# Replacements at the interface between a nanobody and a Myb-like domain

The target is a Myb-like domain-containing protein from Pentapetalae.

Target sequence: MKNSQRTGVRQYNKSEFPRLRWTPELHDHFVEVVERLGGKYRATPKRILQMMSVKGLKISHVKSHLQANSKE

Starting nanobody, numbered sequentially along the chain as shown: QVQLQESGGGLVQAGGSLRLSCTTSGLTSSILTVSWFRQAPGEEREFVGAINAGTGITDYADSVKGRFTISRDNAKNTFYLQMNSLKTEDTAVYYCAALARKPGSEYGVKSYWGQGTQVTVSS

A model of the two together, with the target as the first chain:
Amino acid sequence: MKNSQRTGVRQYNKSEFPRLRWTPELHDHFVEVVERLGGKYRATPKRILQMMSVKGLKISHVKSHLQANSKE
Amino acid sequence: QVQLQESGGGLVQAGGSLRLSCTTSGLTSSILTVSWFRQAPGEEREFVGAINAGTGITDYADSVKGRFTISRDNAKNTFYLQMNSLKTEDTAVYYCAALARKPGSEYGVKSYWGQGTQVTVSS
Repeated sequence: MKNSQRTGVRQYNKSEFPRLRWTPELHDHFVEVVERLGGKYRATPKRILQMMSVKGLKISHVKSHLQANSKE
Repeated sequence: QVQLQESGGGLVQAGGSLRLSCTTSGLTSSILTVSWFRQAPGEEREFVGAINAGTGITDYADSVKGRFTISRDNAKNTFYLQMNSLKTEDTAVYYCAALARKPGSEYGVKSYWGQGTQVTVSS
């Protein structure tokens, strides 16, 4: 039985991660880091997080933002 | 507001080593990330590696991983690219680049580039 539907939900139970808003300035920072890592096909969420130096930024924020911007 | 100058390039035999320097000046405390890129004639500029200036965390292109190391000397405002086990394929102009925080901005950043230094690896 494939019982993997809830793995992401358990991680979302960590209440100590504040919600982050992607302001235009924060988005521009993200874009620059992606380029400095060799472009969107090389810049994984972990690599982006390690290079952004933004307090409160978590890998889930970066994953969601990267996915949201990949359709463009 | 940030100036970068590469140095240390030159001619080296395959299998040899060379250390490049990226000397920074100006508002150097605003630097967040320093990256190295390289460009061979007729090719697109290629990512080599990067370092977070605050944490020291590094990332490298697969083609150089295990052979190249980025480090920092805070006393001299200098970042280094140590290149070991050099191959003829490493021949290129090497650039350092910085991503720096804009003054007065919470998240704003600006890019700065050096003029490049030639590395030639002969067999």

Every structure and every effect described here is computed by a model, and no experiment has yet tested any of them.

## CDR2 Asn52, CDR1 Ser35 and CDR3 Ser111

The starting nanobody serves as the first baseline, the design each mutant is compared with. The first mutant combines Asn52→Gly in CDR2 with Pro103→Arg in CDR3. In the baseline, the Asn52 side chain hydrogen-bonds to the backbone of target Gln50 and also to target Ser53, while Pro103 has no lasting contact with the target. By the model's reckoning, this mutant is a far weaker binder than the baseline, which stays in place. The model no longer finds a reliable placement for the complex, so there are no new contacts to read. Glycine has no side chain with which to replace asparagine's hydrogen bonds, a likely factor, though the pair leaves the share of Pro103→Arg open.

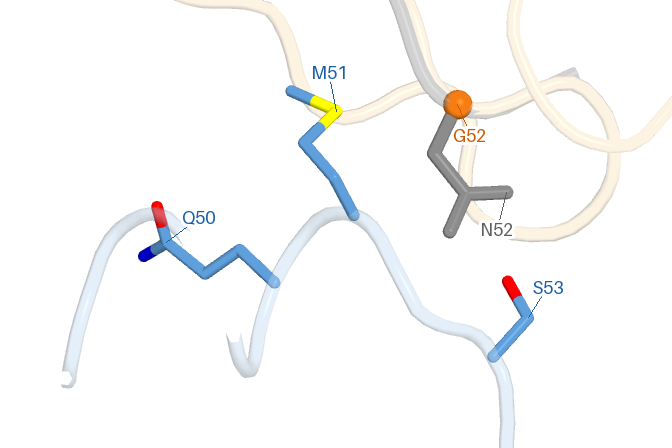
Asn52→Gly laid onto the earlier design's pose, with the old side chain in gray, the new one in orange and target residues Gln50, Met51 and Ser53 in blue. Each close-up shows one of several predicted models, with close polar atoms joined by dashes; the discussion ignores those that don't recur across predictions.

The next mutant carries one replacement, Ser35→Gly, in CDR1. Ser35 only grazes target Arg36 in the baseline. The mutant's affinity for the target is estimated to be much lower than that of the baseline, which is kept. The predicted complex loses its definition here too. So light a contact does not explain so large an effect.

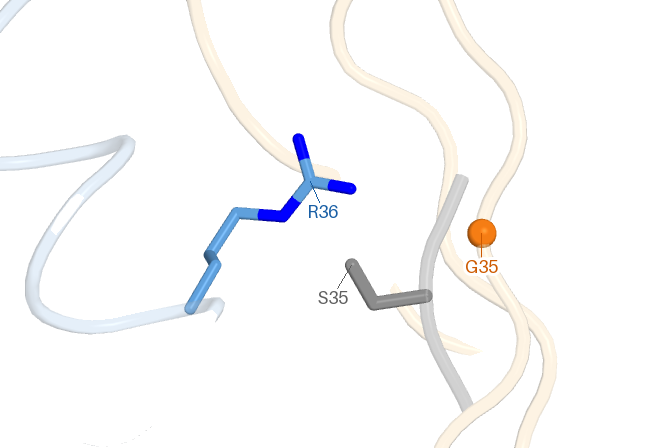
Ser35→Gly, shown with target residue Arg36.

Thr58→Val in CDR2 and Ser111→Tyr in CDR3 are tried together. Thr58 lightly touches target Met51, whereas Ser111 hydrogen-bonds with target Glu32 and Arg36. The double mutant looks like a much worse binder than the baseline in the model, and it is set aside. No dependable arrangement emerges from which to read contacts. Tyrosine is far larger than serine and may not fit in its place, but the two replacements are not separated.

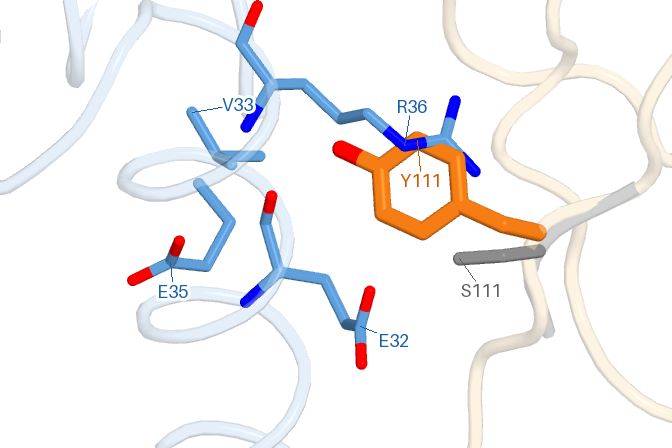
Ser111→Tyr laid onto the earlier design's pose, with target residues Glu32, Val33, Glu35 and Arg36.

## CDR2 Gly54, and CDR3 Leu99 with its neighbors

Gly54→Leu is a single replacement in CDR2, at a position with no steady contact to the target. It seems that this replacement, when placed in the baseline, is favorable to predicted binding, and the mutant becomes the new baseline. Leu54 makes only a slight contact with target Ser53, too little to account for the gain.

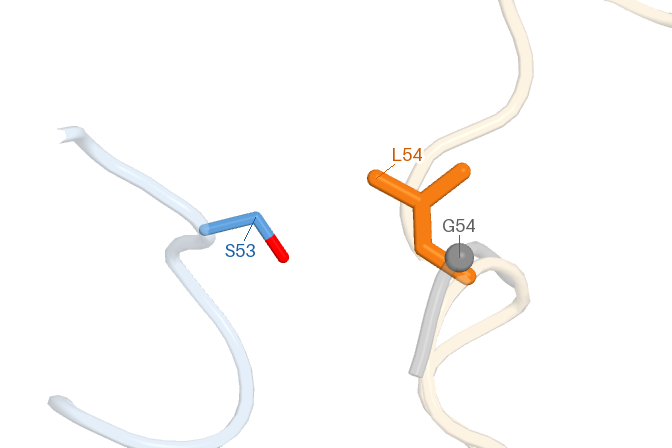
Gly54→Leu, shown with target residue Ser53.

On this new baseline, Ile57→Phe in CDR2 is paired with Leu99→Phe in CDR3. Ile57 packs against target Gln50, and Leu99 against target Glu32 and Val33. The double mutant is predicted to lose a great deal of affinity for the target, so the baseline does not change. The model cannot place the partners with any assurance. Phenylalanine is bulkier than either original residue, which may be the difficulty, at one site or both.

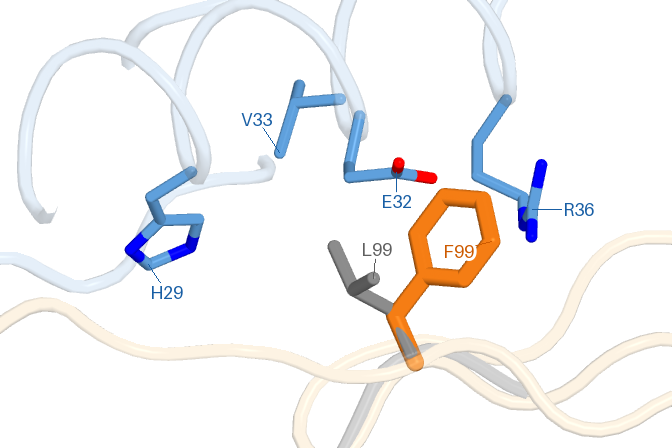
Leu99→Phe laid onto the earlier design's pose, with target residues His29, Glu32, Val33 and Arg36.

A triple mutant brings together Ala50→Val and Ile51→Trp in CDR2 and Leu99→Arg in CDR3. Ala50 lightly touches target Arg36, Leu37 and Met51; Ile51 grazes Met51; Leu99 packs on Glu32 and Val33. By the model's reckoning, the mutant is a far weaker binder than the baseline, which remains. The interface is again left unresolved. All three new side chains are larger than the old ones, so crowding is a plausible cause, but the blame cannot be divided.

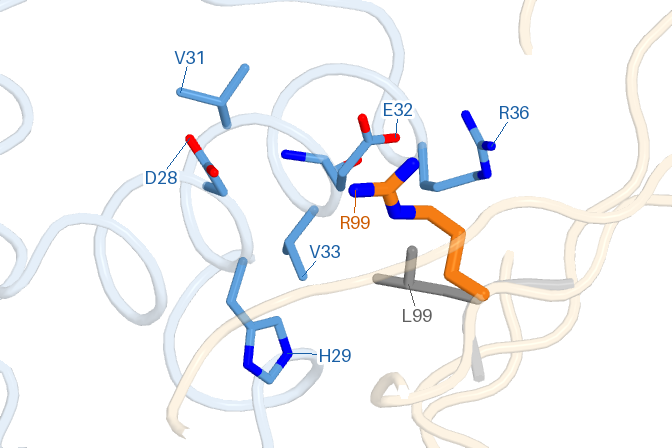
Leu99→Arg laid onto the earlier design's pose, with target residues Asp28, His29, Val31, Glu32, Val33 and Arg36.

## CDR2 Thr58, CDR3 Leu99 and the Arg36 surroundings

Thr58→Ile is now tested alone. Thr58 makes a light contact with target Met51. The mutant's affinity for the target is estimated to be lower than that of the baseline, a plain loss rather than a drastic one, and the replacement is not carried forward. The complex is still modelled clearly, but Ile58 has no steady contact with the target. Losing such a small touch may contribute, yet it hardly seems enough to explain the result.

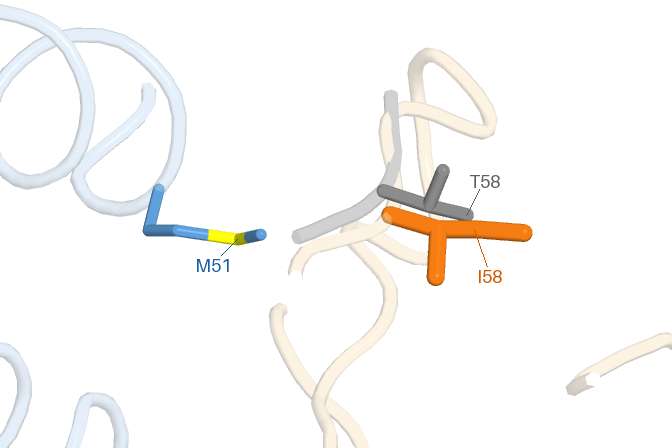
Thr58→Ile, shown with target residue Met51.

Leu99→Arg returns without companions. The baseline leucine packs on target Glu32 and Val33. The single mutant looks like a much worse binder than the baseline in the model, which keeps its leucine. No trustworthy pose is found. This replacement is therefore enough to cause a large predicted loss by itself, probably because a charged side chain takes the place of a nonpolar one that packs on the target.

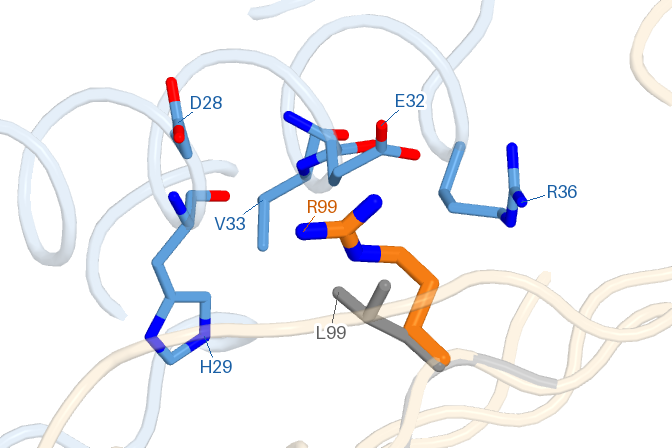
Leu99→Arg laid onto the earlier design's pose, with target residues Asp28, His29, Glu32, Val33 and Arg36.

Another triple mutant joins Ser35→Glu in CDR1, Ile57→Tyr in CDR2 and Ala98→Trp in CDR3. In the current baseline, the Ser35 side chain hydrogen-bonds to the backbone of target Arg36 and packs against that residue. Ile57 packs on Gln50, and Ala98 brushes Arg36. It seems that the three replacements, when placed in the baseline, are strongly unfavorable to predicted binding, and none is kept. The model gives no clear view of the new contacts. Each new side chain is bulkier than its predecessor, which may crowd the interface, but no single one can be held responsible.

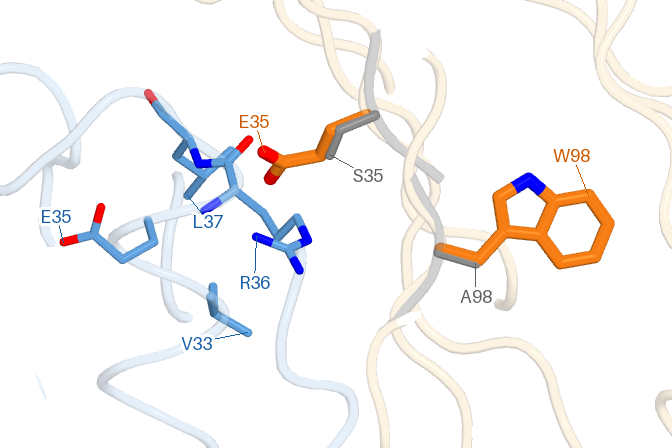
Ser35→Glu and Ala98→Trp laid onto the earlier design's pose, with target residues Val33, Glu35, Arg36 and Leu37.

## CDR1 Thr33, CDR2 Asn52 and Leu54, and the CDR3 loop

Thr33→Ile in CDR1, Leu54→Arg in CDR2 and Glu106→Arg in CDR3 are combined next. The Thr33 side chain hydrogen-bonds to the backbone of target Met51; Leu54 lightly touches Ser53, and Glu106 lightly touches Glu25. The mutant is predicted to keep roughly the affinity of the baseline, which is retained. Ile33 now packs on target Val33 and Met51, Arg54 still grazes Ser53, and Arg106 has no steady contact. The nonpolar packing of Ile33 may make up for the lost hydrogen bond.

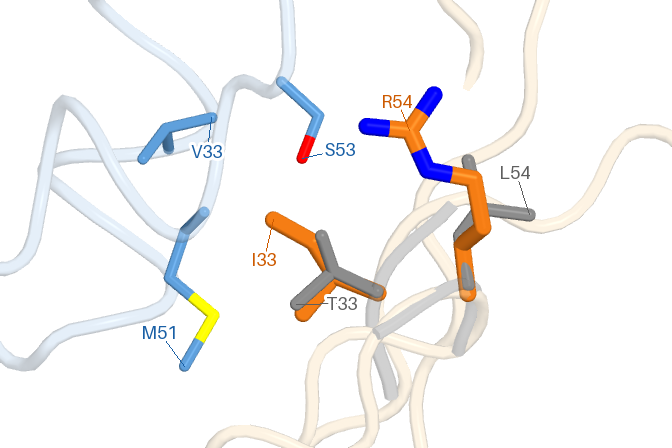
Thr33→Ile and Leu54→Arg, shown with target residues Val33, Met51 and Ser53.

Asn52→Gly reappears, this time with Gly104→Arg and Gly108→Ala in CDR3. Asn52 still makes its side-chain hydrogen bonds to the Gln50 backbone and to Ser53 of the target. Gly104 has no steady contact, and Gly108 only skims Glu25. By the model's reckoning, the mutant is a far weaker binder than the baseline, which stands. The predicted arrangement is too uncertain to interpret. The missing asparagine side chain is again a likely contributor, although the CDR3 replacements may matter as well.

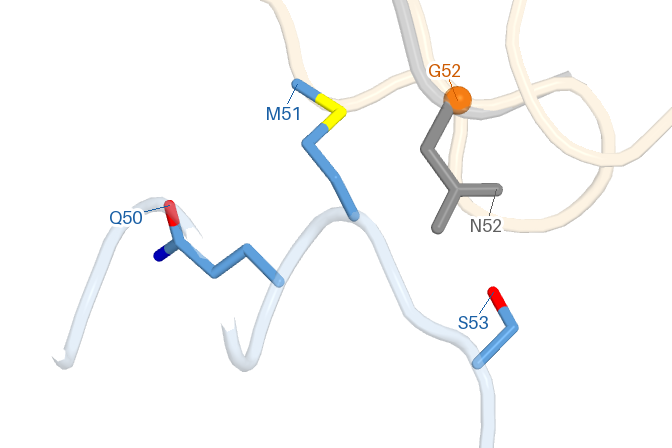
Asn52→Gly laid onto the earlier design's pose, with target residues Gln50, Met51 and Ser53.

Leu54→Asp in CDR2 is paired with Leu99→Ile in CDR3. Leu54 grazes target Ser53, and Leu99 packs on target Glu32 and Val33. The double mutant's affinity for the target is estimated to be higher than that of the baseline, and both replacements are carried forward. Asp54 has no steady contact, while Ile99 packs on Glu32, Val33 and also Arg36. Elsewhere, Ala50 gains packing on Met51 and Val109 loses its packing on Glu32. Isoleucine matches leucine in size and nonpolar character, which probably lets it preserve the packing, but the gain belongs to the pair.

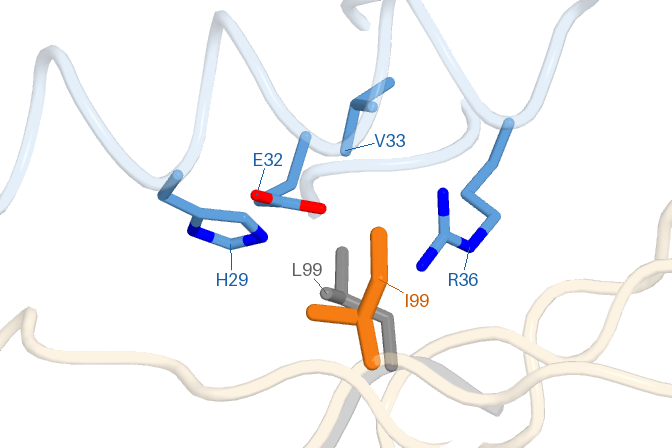
Leu99→Ile, shown with target residues His29, Glu32, Val33 and Arg36.

## CDR1 Val33 and Ser35, and CDR3 from 106 to 111

On the updated baseline, one mutant combines Thr33→Val in CDR1 with Tyr107→Val and Ser111→Thr in CDR3. Thr33 uses its side chain to hydrogen-bond to the Met51 backbone. Tyr107 packs on target Glu25, Leu26 and Val54, and Ser111 hydrogen-bonds with Glu32 and Arg36. The triple mutant looks like a better binder than the baseline in the model and takes its place. Val33 packs on Met51, and Val107 keeps only the packing on Glu25. Thr111 retains both hydrogen bonds and adds packing on Arg36. Val109 regains its packing on Glu32, while Ala50 loses its packing on Met51. Threonine keeps serine's hydroxyl and adds a methyl group, which may help, but the three effects are not separated.

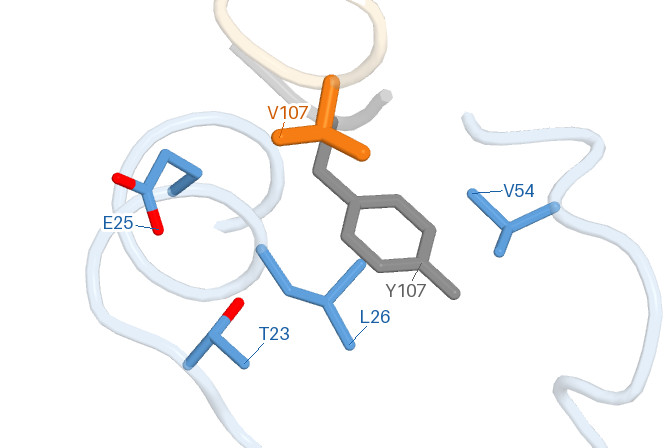
Tyr107→Val, shown with target residues Thr23, Glu25, Leu26 and Val54.

Glu106→Arg is next examined alone in CDR3. In this baseline Glu106 has no steady contact with the target. It seems that the replacement is largely inconsequential for predicted binding, and the baseline keeps its glutamate. Arg106 makes no steady contact either, so even a reversal of charge probably has little to act on here.

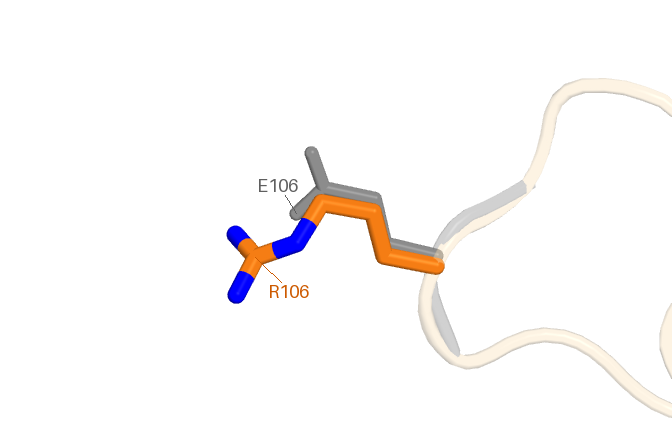
Glu106→Arg, with no target residue close enough to be drawn.

Ser35→Asp in CDR1 and Thr111→Gln in CDR3 are introduced together. The Ser35 side chain hydrogen-bonds to the Arg36 backbone and packs on Arg36; Thr111 hydrogen-bonds with Glu32 and Arg36 and packs on Arg36. The double mutant is predicted to lose much of its affinity for the target and is not adopted. Its binding arrangement cannot be modelled reliably. Both replacements remove a small hydroxyl-bearing side chain that bonds to the target, a probable weakness, though either one could dominate.

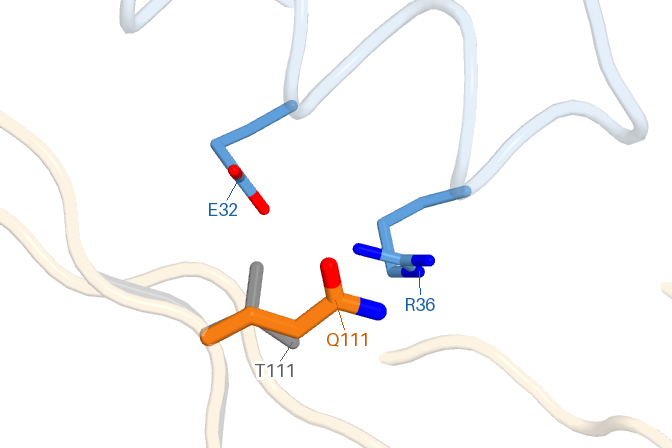
Thr111→Gln laid onto the earlier design's pose, with target residues Glu32 and Arg36.

Ser35→Gly is repeated alone in the updated baseline, where the serine makes the same hydrogen bond to the Arg36 backbone and packs on Arg36. By the model's reckoning, the mutant is a far weaker binder than the baseline, so Ser35 stays. Once more the complex cannot be placed with certainty. Glycine offers no side chain for either interaction, which probably accounts for at least part of the loss.

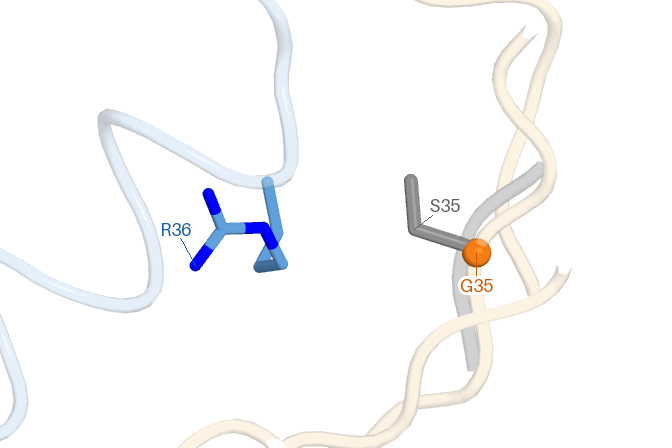
Ser35→Gly laid onto the earlier design's pose, with target residue Arg36.

## CDR2 Thr55, and CDR3 Val107 and Ile99

Thr55→Asn in CDR2 and Val107→Arg in CDR3 form another double mutant. Thr55 grazes target Ser53, and Val107 packs on target Glu25. The mutant's affinity for the target is estimated to be close to that of the baseline, which is left unchanged. Asn55 lightly touches both Gln50 and Ser53, while Arg107 only skims Glu25. Arginine's charge is opposite to that of Glu25, which may offset some of the lost packing, but no salt bridge is modelled.

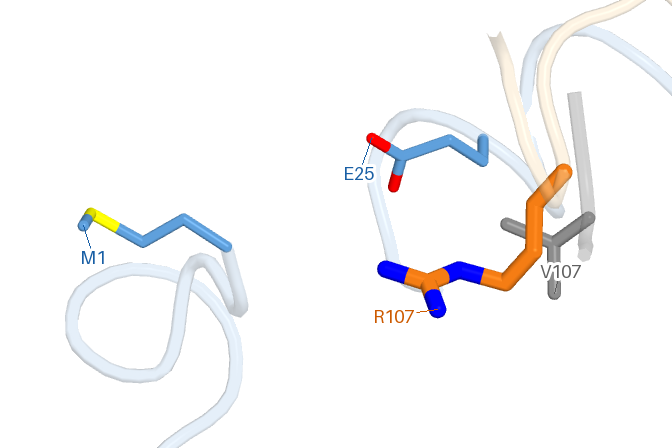
Val107→Arg, shown with target residues Met1 and Glu25.

Ile99→Trp is a single replacement in CDR3. Ile99 packs on target Glu32, Val33 and Arg36. The mutant looks like a much worse binder than the baseline in the model, and isoleucine is retained. No well-defined interface is predicted. Tryptophan's large aromatic side chain is probably too bulky for a site that accepts isoleucine.

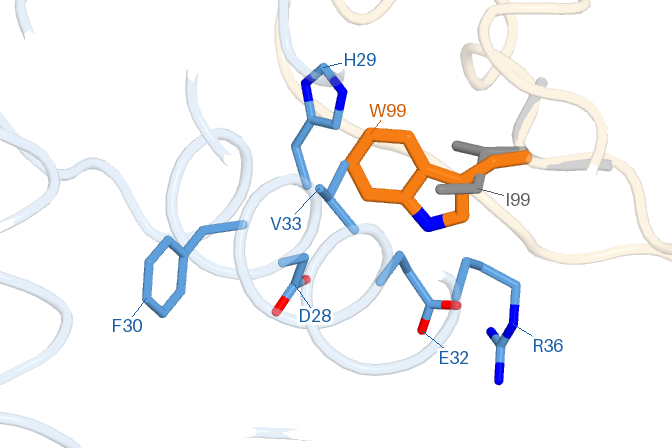
Ile99→Trp laid onto the earlier design's pose, with target residues Asp28, His29, Phe30, Glu32, Val33 and Arg36.

## The resulting interface and what this target wants

The best design is the baseline that carries Val33, Asp54, Ile99, Val107 and Thr111. It is predicted to bind far more strongly than the starting nanobody.

Final sequence: QVQLQESGGGLVQAGGSLRLSCTTSGLTSSILVVSWFRQAPGEEREFVGAINADTGITDYADSVKGRFTISRDNAKNTFYLQMNSLKTEDTAVYYCAAIARKPGSEVGVKTYWGQGTQVTVSS

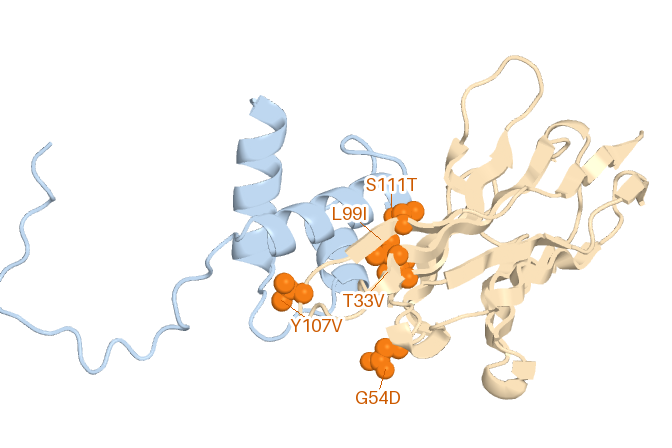
The whole final complex, with the target in pale blue, the binder in pale orange and the side chains that differ from the start as orange spheres.

The predictions favor a binder that surrounds target Arg36 and reaches out to Glu32, Gln50 and Met51. At position 99, they favor a medium-sized nonpolar side chain, leucine or isoleucine. Arginine and tryptophan are each strongly unfavorable there on their own, and phenylalanine is doubtful because it was tested only with another change.

Ser35 is best kept: glycine alone is costly in two baselines, while aspartate and glutamate fail only in combinations. Asn52 also appears valuable for its hydrogen bonds, though its loss was never tested alone. At position 111, a small hydroxyl side chain suits Glu32 and Arg36; tyrosine and glutamine look risky, again only in combinations. Position 33 seems to accept either a hydrogen-bonding threonine or a nonpolar valine or isoleucine facing Met51.

Thr58 is better left alone, since isoleucine by itself weakens predicted binding. Position 54 benefits from leucine in place of glycine, and aspartate belongs to a favorable pair, though contacts explain neither. Position 106 tolerates a change of charge, and position 107 appears permissive.

Some contacts in the final model were never probed by replacement: Asp59 forms salt bridges with Arg42 and Arg47, and Phe37, Phe47 and Trp113 pack on Arg36. Keeping them is a reasonable precaution. Above all, the predictions advise against bulk or charge at position 99 and against losing the small side chain of Ser35.